Designing a minibinder for a BlaI/MecI/CopY family regulator

This site asks a binder to handle two kinds of chemistry at once: a helix rich in greasy methionine, leucine and isoleucine, and a polar surface of threonines, charged side chains and loop backbone. The target is a BlaI/MecI/CopY family transcriptional regulator from Hominifimenecus microfluidus, and the binder is a helical protein of 74 residues. Every structure and effect on binding described here comes from computation, not experiment.

Target sequence: METTMESLDAIMAAYEDRNLSPTETLIMKAIWDAGTDISVPELMTIMKERYDKDYKRTTIGTFLLRLSEKGFVKSYRLGKLSYIRVVKSEAAYREKLAVEQTDFWFEGKASNFLSALCNSKGITKDDAEKIQEILDGLE

Starting binder: MRYKTSEEVYDRFTEVMGEFLITGSKEALQELEELILQMSDESVASYAEQIKDDEMMREIFRFLLRYRYEKQNQ

In silico complex, binder last:
């Protein structure tokens, strides 16, 4: 019993992260893309149709508890249905990730990140023009 | 103590798992251990499928399945 709890605590500690897991990311993308509060049944439909994830309502409930604990959403009831409201915006989360990933993989240097994108053909001509506009505005 | 149907056991297990993931309480773990012993093989497979893409939940569920296996073979 004590040994089992220690092992489970180690597992939970290894996955403790205020960032989104892969599964949580898909769920939040569905919620963010909705652009308005959605019901749990609507979320279930989106997950099945968009991501081929056939989650039961109780499983969605578990993931929503985790997302609420991380401060991404709040749930409320309206009539017979549970609804989901966004707390942390997608824009705010993307900015946080960009900084964190640049710090971790690219020594905090945006030039290193941009070089990696260029080498992987991740920058279109249209994107390059927009990046140049941003750089020109820094003057 | 004992739930009436496999569906009732499954739903309670899912609820208590959610509580355990948030609280880490010994009480929630003890209830999960009682519930995993009551789950049918079909319910175990169904739950595993539902959570297969979440590494943390898979690892936790594997621990509970090992406990179930050990109790069934005593």
């Amino acid at each position: 019993m004590e040994t089992t709890m220690e092992s489970l605590d180690a597992i939970m500690a290894a996955y403790e992260d205020r960032n989104l897991s892969p599964t949580e990311t898909l769920i939040m993308k569905a919620i963010w893309d909705a652009g308005t509060d959605i019901s749990v049944p609507e979320l279930m439909t989106i997950m099945k149709e968009r991501y081929d994830k056939d989650y039961k309502r109780t499983t969605i409930g578990t993931f929503l508890l985790r997302l609420s604990e991380k401060g991404f959403v709040k749930s409320y009831r309206l009539g017979k249905l549970s609804y989901i409201r966004v707390v942390k915006s997608e824009a705010a989360y993307r900015e946080k990730l960009a900084v964190e990933q640049t710090d971790f993989w690219f020594e905090g240097k945006a030039s290193n990140f941009l070089s990696a994108l260029c080498n992987s053909k991740g920058i279109t001509k249209d994107d390059a023009e927009k990046i140049q506009e941003i750089l020109d505005g820094l003057e | 103590m004992r739930y009436k149907t496999s569906e009732e056991v499954y739903d309670r297990f899912t609820e208590v798992m959610g509580e355990f993931l948030i609280t880490g309480s010994k009480e929630a773990l003890q209830e999960l251990e009682e519930l995993i012993l009551q789950m049918s093989d079909e319910s175990v497979a169904s739950y595993a499928e539902q959570i297969k893409d979440d590494e943390m939940m898979r690892e936790i569920f594997r621990f509970l399945l090992r406990y179930r296996y050990e109790k069934q073979n005593q």

At the outset, binder Phe20, Leu29, Ile60 and Phe63 gather around the target's Leu8, while binder Tyr10 and Gln50 meet the target loop carrying Lys56. Each design alters the parent sequence, meaning the best one so far.

1. It seems that the L21D and Q50R variant binds far less strongly than the parent sequence, according to the prediction. In the parent, Gln50 in helix 3 hydrogen-bonds to target Thr59 and the backbone of Asp54 and Lys56, while Leu21 in helix 1 only grazes the target. The variant has no reliable placement, so its contacts are unknown.

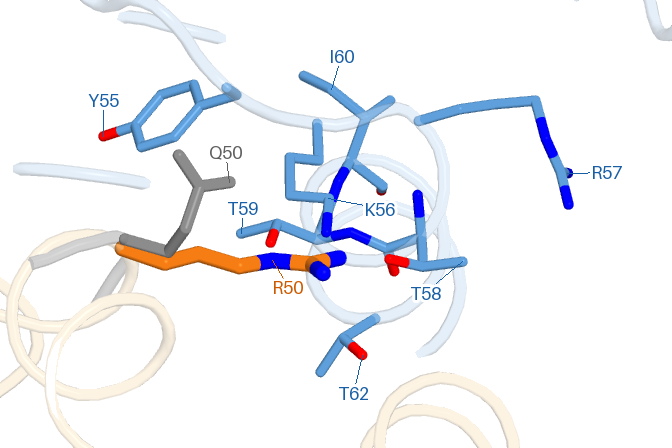
Q50R overlaid on the parent's pose near target Tyr55, Lys56 and Thr59, with the old side chain gray, the new one orange and target residues blue. Dashes in these pictures mark polar contacts in a single prediction; the text goes by what most predictions agree on, which may be fewer bonds.

2. When L21E and M56V are applied, binding should weaken sharply. The parent's Met56, in helix 4, rests against target Met12 and Tyr15, but the variant settles into no dependable pose. Valine may be too short for that patch, or a charge at binder position 21 may be unwelcome.

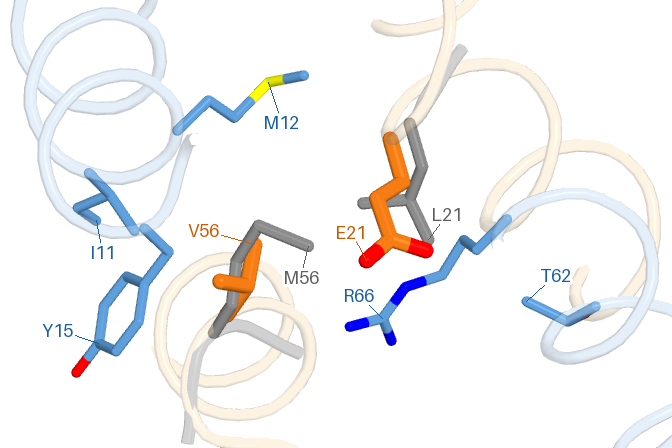
M56V and L21E overlaid on the parent's pose, near target Met12, Tyr15 and Arg66.

3. Together, I22V and E33L are predicted to favor binding. Val22 in helix 1 keeps target Glu69 and adds Leu65, while Leu33 in helix 2 touches target Met1 as glutamate did. Binder Leu29 and Phe63 also reach target Thr4, and binder Ile60 reaches target Ile11, suggesting a snugger fit. Both changes enter the parent sequence.

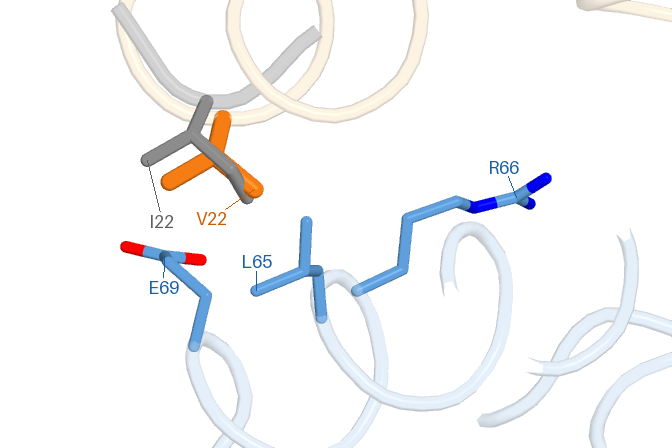
I22V beside target Leu65, Arg66 and Glu69.

4. With Q50R and D53P in place, the binder is expected to bind far worse. The parent's loop residue Asp53 forms a salt bridge with target Lys53 and a backbone hydrogen bond to target Thr23. No convincing complex emerges. Proline removes the charge and constrains the backbone, although Arg50 could equally be responsible.

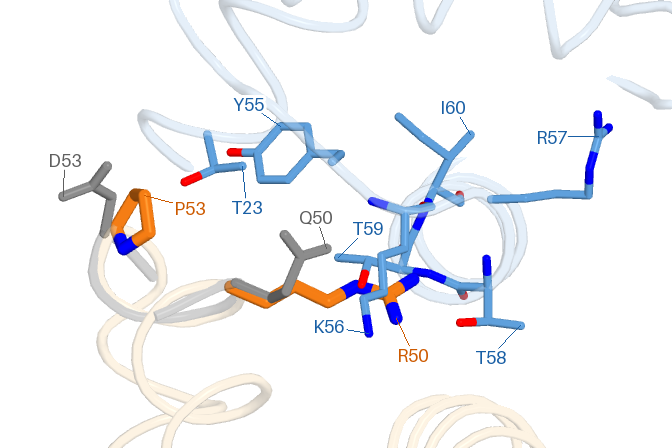
Q50R and D53P overlaid on the parent's pose, near target Thr23, Lys56 and Thr59.

5. The V22Q and Q50E changes severely compromise predicted affinity. Gln22 loses target Leu65. Glu50 still hydrogen-bonds to target Lys56 and Thr59, but no longer to the Asp54 backbone. Glutamine's amide can donate a hydrogen bond to a backbone carbonyl and a carboxylate cannot, which may explain part of the loss.

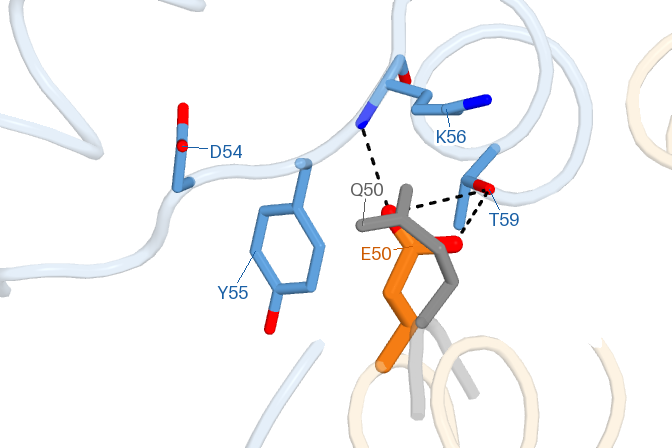
Q50E among target Asp54, Tyr55, Lys56 and Thr59.

6. The F20K and L21V variant appears, as modelled, to bind much less strongly than its parent. Phe20 in helix 1 covers target Met5, Leu8 and Met12, whereas lysine keeps only Met12 and pairs with target Asp9. Val21 meets target Arg66. The new salt bridge probably cannot repay the lost hydrophobic packing.

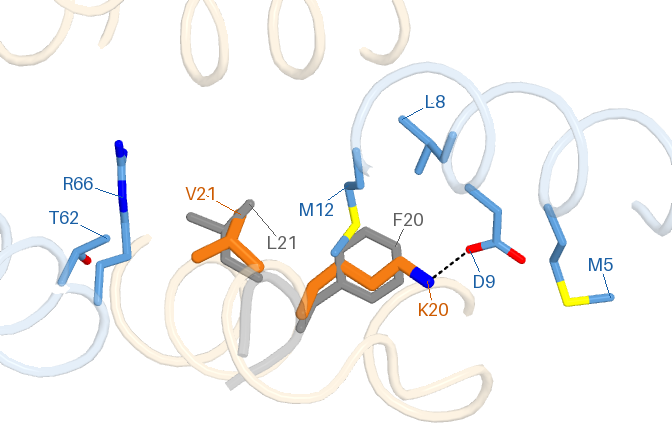
F20K and L21V with target Met5, Leu8, Asp9, Met12 and Arg66.

7. Once Y10F and F20A are applied, binding should fall steeply. The parent's Tyr10, in helix 1, lies against target Lys56, but the variant cannot be placed with confidence. Alanine removes the ring at position 20, which again suggests a need for hydrophobic bulk, though tyrosine's missing hydroxyl may matter too.

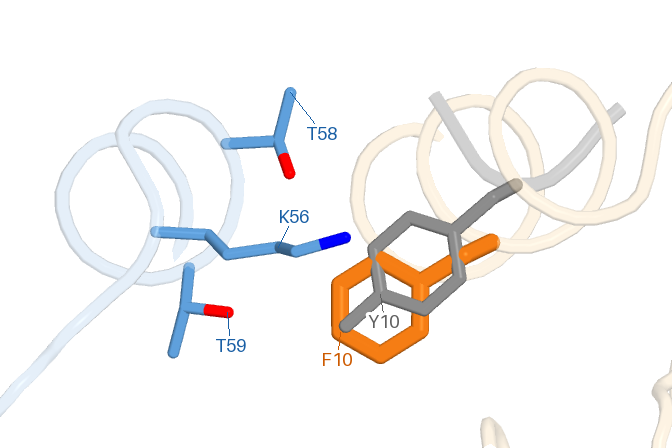
Y10F near target Lys56, Thr58 and Thr59.

8. Q50M and F63V strongly disfavor binding in the model. Met50 still touches target Tyr55 and Thr59 but makes none of glutamine's hydrogen bonds. In helix 4, the smaller Val63 keeps target Ser7 and Leu8 and loses Thr4. Either the polar or the packing loss could account for the drop.

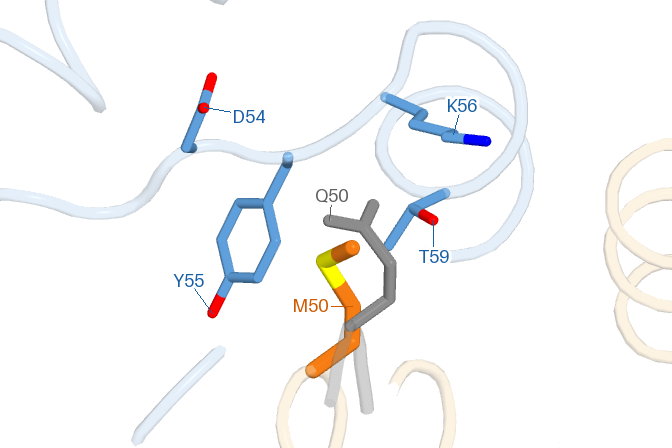
Q50M among target Asp54, Tyr55, Lys56 and Thr59.

9. With G24P and L29I, the binder is predicted to bind worse. Pro24, in a loop, settles against target Met12, but Ile29 in helix 2 loses target Thr4. Binder Phe20 and Lys26 also leave target Met5. A stiffer loop or a beta-branched helix residue may shift this whole corner.

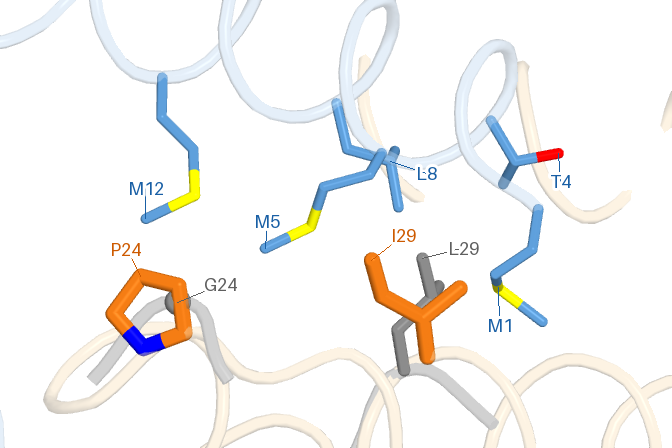
L29I and G24P with target Thr4, Met5, Leu8 and Met12.

10. The L33D and E59R changes leave computed affinity about the same. Asp33 still touches target Met1. In helix 4, Arg59 keeps target Ile11 but gives up glutamate's packing and hydrogen bond with Tyr15. Both positions look tolerant, unless opposing effects cancel. The parent sequence stays as it is.

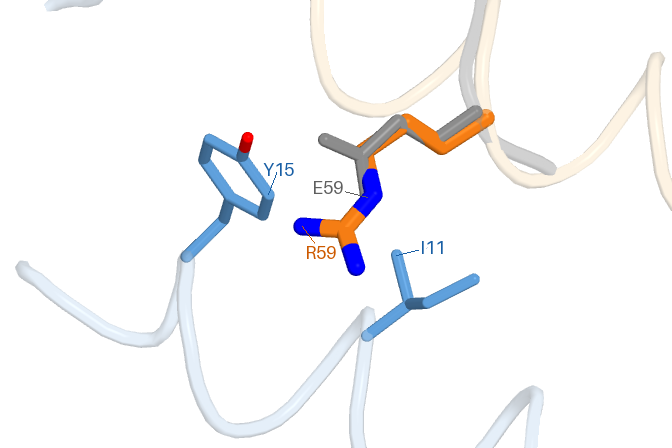
E59R beside target Ile11 and Tyr15.

11. The T14A and S46E variant seems, by prediction, to bind more strongly than the parent sequence. Ala14 in helix 1 preserves the packing against target Thr58 and the backbone hydrogen bond to Thr62. In helix 3, Ser46 hardly reaches target Lys56, whereas the longer, negative Glu46 forms a salt bridge with it. That pairing may help, though neither change is tested alone. Both are carried forward.

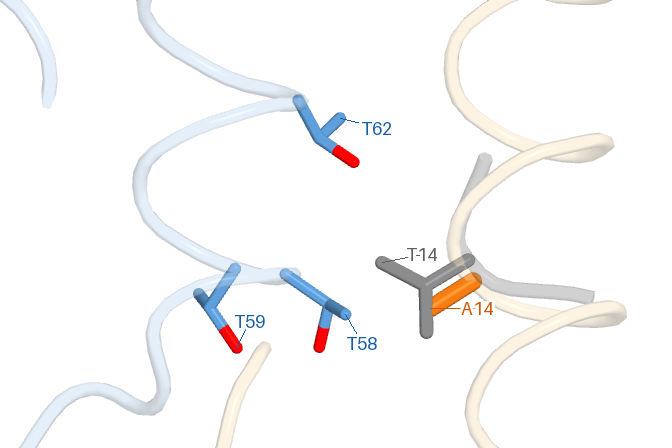
T14A beside target Thr58, Thr59 and Thr62.

12. When A14D and Q50K are introduced, binding should weaken greatly. No trustworthy pose results. Lysine cannot both donate and accept hydrogen bonds as Gln50 does at the target loop, and Asp14 would put a charge where alanine fits against target Thr58, so either may be at fault.

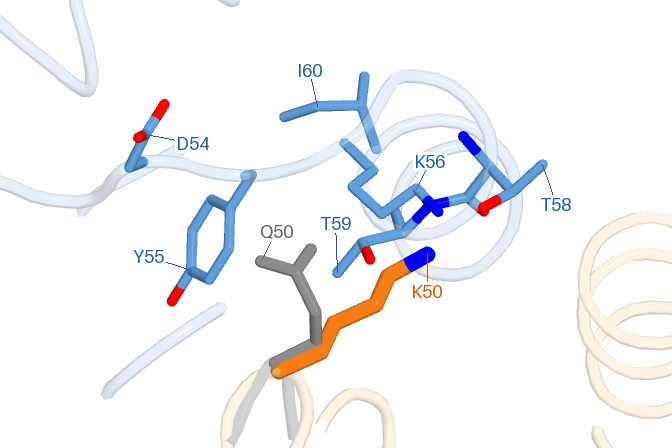
Q50K overlaid on the parent's pose, near target Asp54, Lys56 and Thr59.

13. Y10F with F61L is computed to disfavor binding heavily. Phe10 still lies against target Lys56, and position 61 in helix 4 makes no lasting target contact before or after. Elsewhere, binder Gln50 loses its bond to the target's Asp54 backbone, and binder Ile60 leaves target Ile11. The effect may be indirect, perhaps through the binder's own packing.

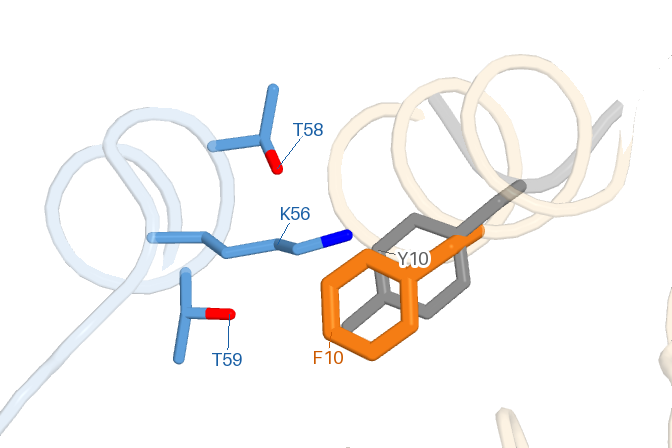
Y10F with target Lys56, Thr58 and Thr59.

14. Carrying Y10F and E19L, the binder is expected to bind worse. Phe10 keeps target Lys56, and position 19 in helix 1 merely brushes target Leu65 either way. Binder Asp11 even gains a hydrogen bond to target Thr58, so the contacts do not explain the decline.

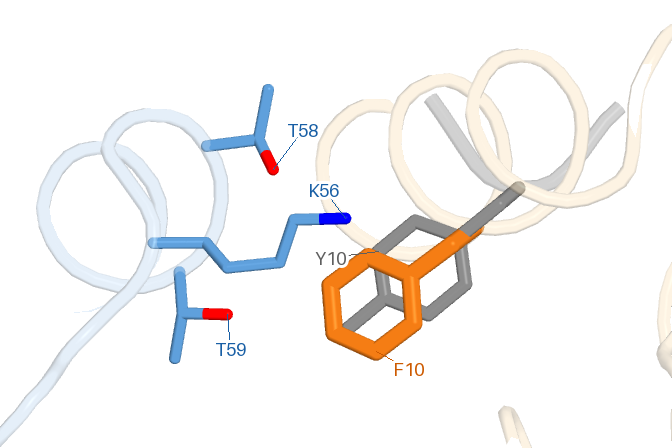
Y10F alongside target Lys56, Thr58 and Thr59.

15. The Y10L and E55D changes cut predicted affinity sharply. In helix 4, the shorter Asp55 touches target Tyr15 without glutamate's hydrogen bond. Leu10 stays against target Lys56, but that lysine now pairs with binder Glu7 and Asp11 instead of Glu46, and binder Gln50 loses target Asp54. The rearranged network apparently serves less well.

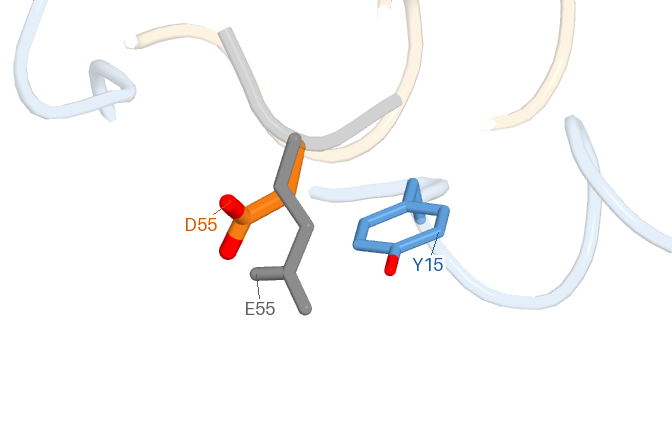
E55D beside target Tyr15.

16. The Y10R and Q50S variant is modelled as binding far less strongly than its parent. Its position on the target is uncertain. Arginine would bring positive charge to where Tyr10 meets target Lys56, and serine is probably too short to reproduce Gln50's hydrogen bonds.

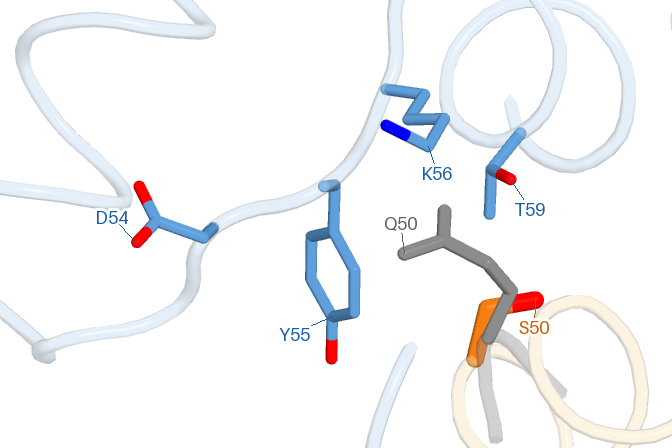
Q50S overlaid on the parent's pose, near target Asp54, Tyr55, Lys56 and Thr59.

The best sequence overall is design 11, which carries T14A, I22V, E33L and S46E. It is predicted to bind far better than the starting binder, with a confidently modelled interface.

Final binder: MRYKTSEEVYDRFAEVMGEFLVTGSKEALQELLELILQMSDESVAEYAEQIKDDEMMREIFRFLLRYRYEKQNQ

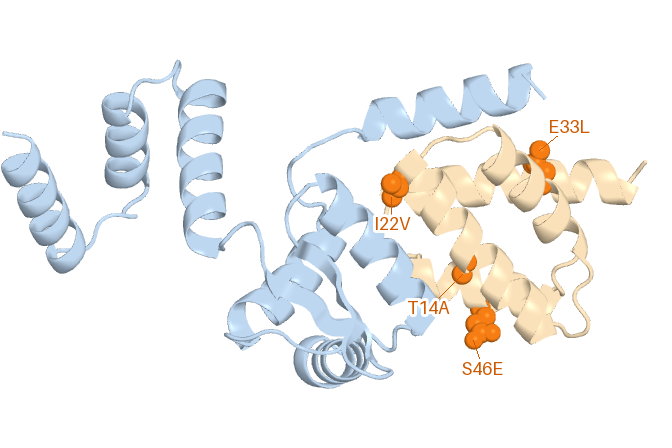
The whole final complex, with the target pale blue, the binder pale orange and side chains that differ from the start as orange spheres.

On the target's polar surface, the predictions favor glutamine at binder position 50, where its neutral amide bonds to the loop backbone and target Thr59. Designs with arginine, lysine, glutamate, methionine or serine there all fare far worse, although always alongside a second change. The favored binder also flanks target Lys56 with Tyr10 and Glu46, keeps a small residue at 14, and pairs its Asp53 and Asp54 with target Lys53 and Arg66.

Along the target's greasy helix, the predictions favor hydrophobic bulk from binder Phe20, Leu29, Met56, Ile60 and Phe63, with Glu55 reaching target Tyr15. Elsewhere, binder Val22 suits target Leu65, and positions 33 and 59 appear more forgiving. The paired changes argue against shrinking or charging the binder's Phe20, replacing its Tyr10 or Gln50, or assuming that its Leu21 and Phe61 are free to vary because they make little contact.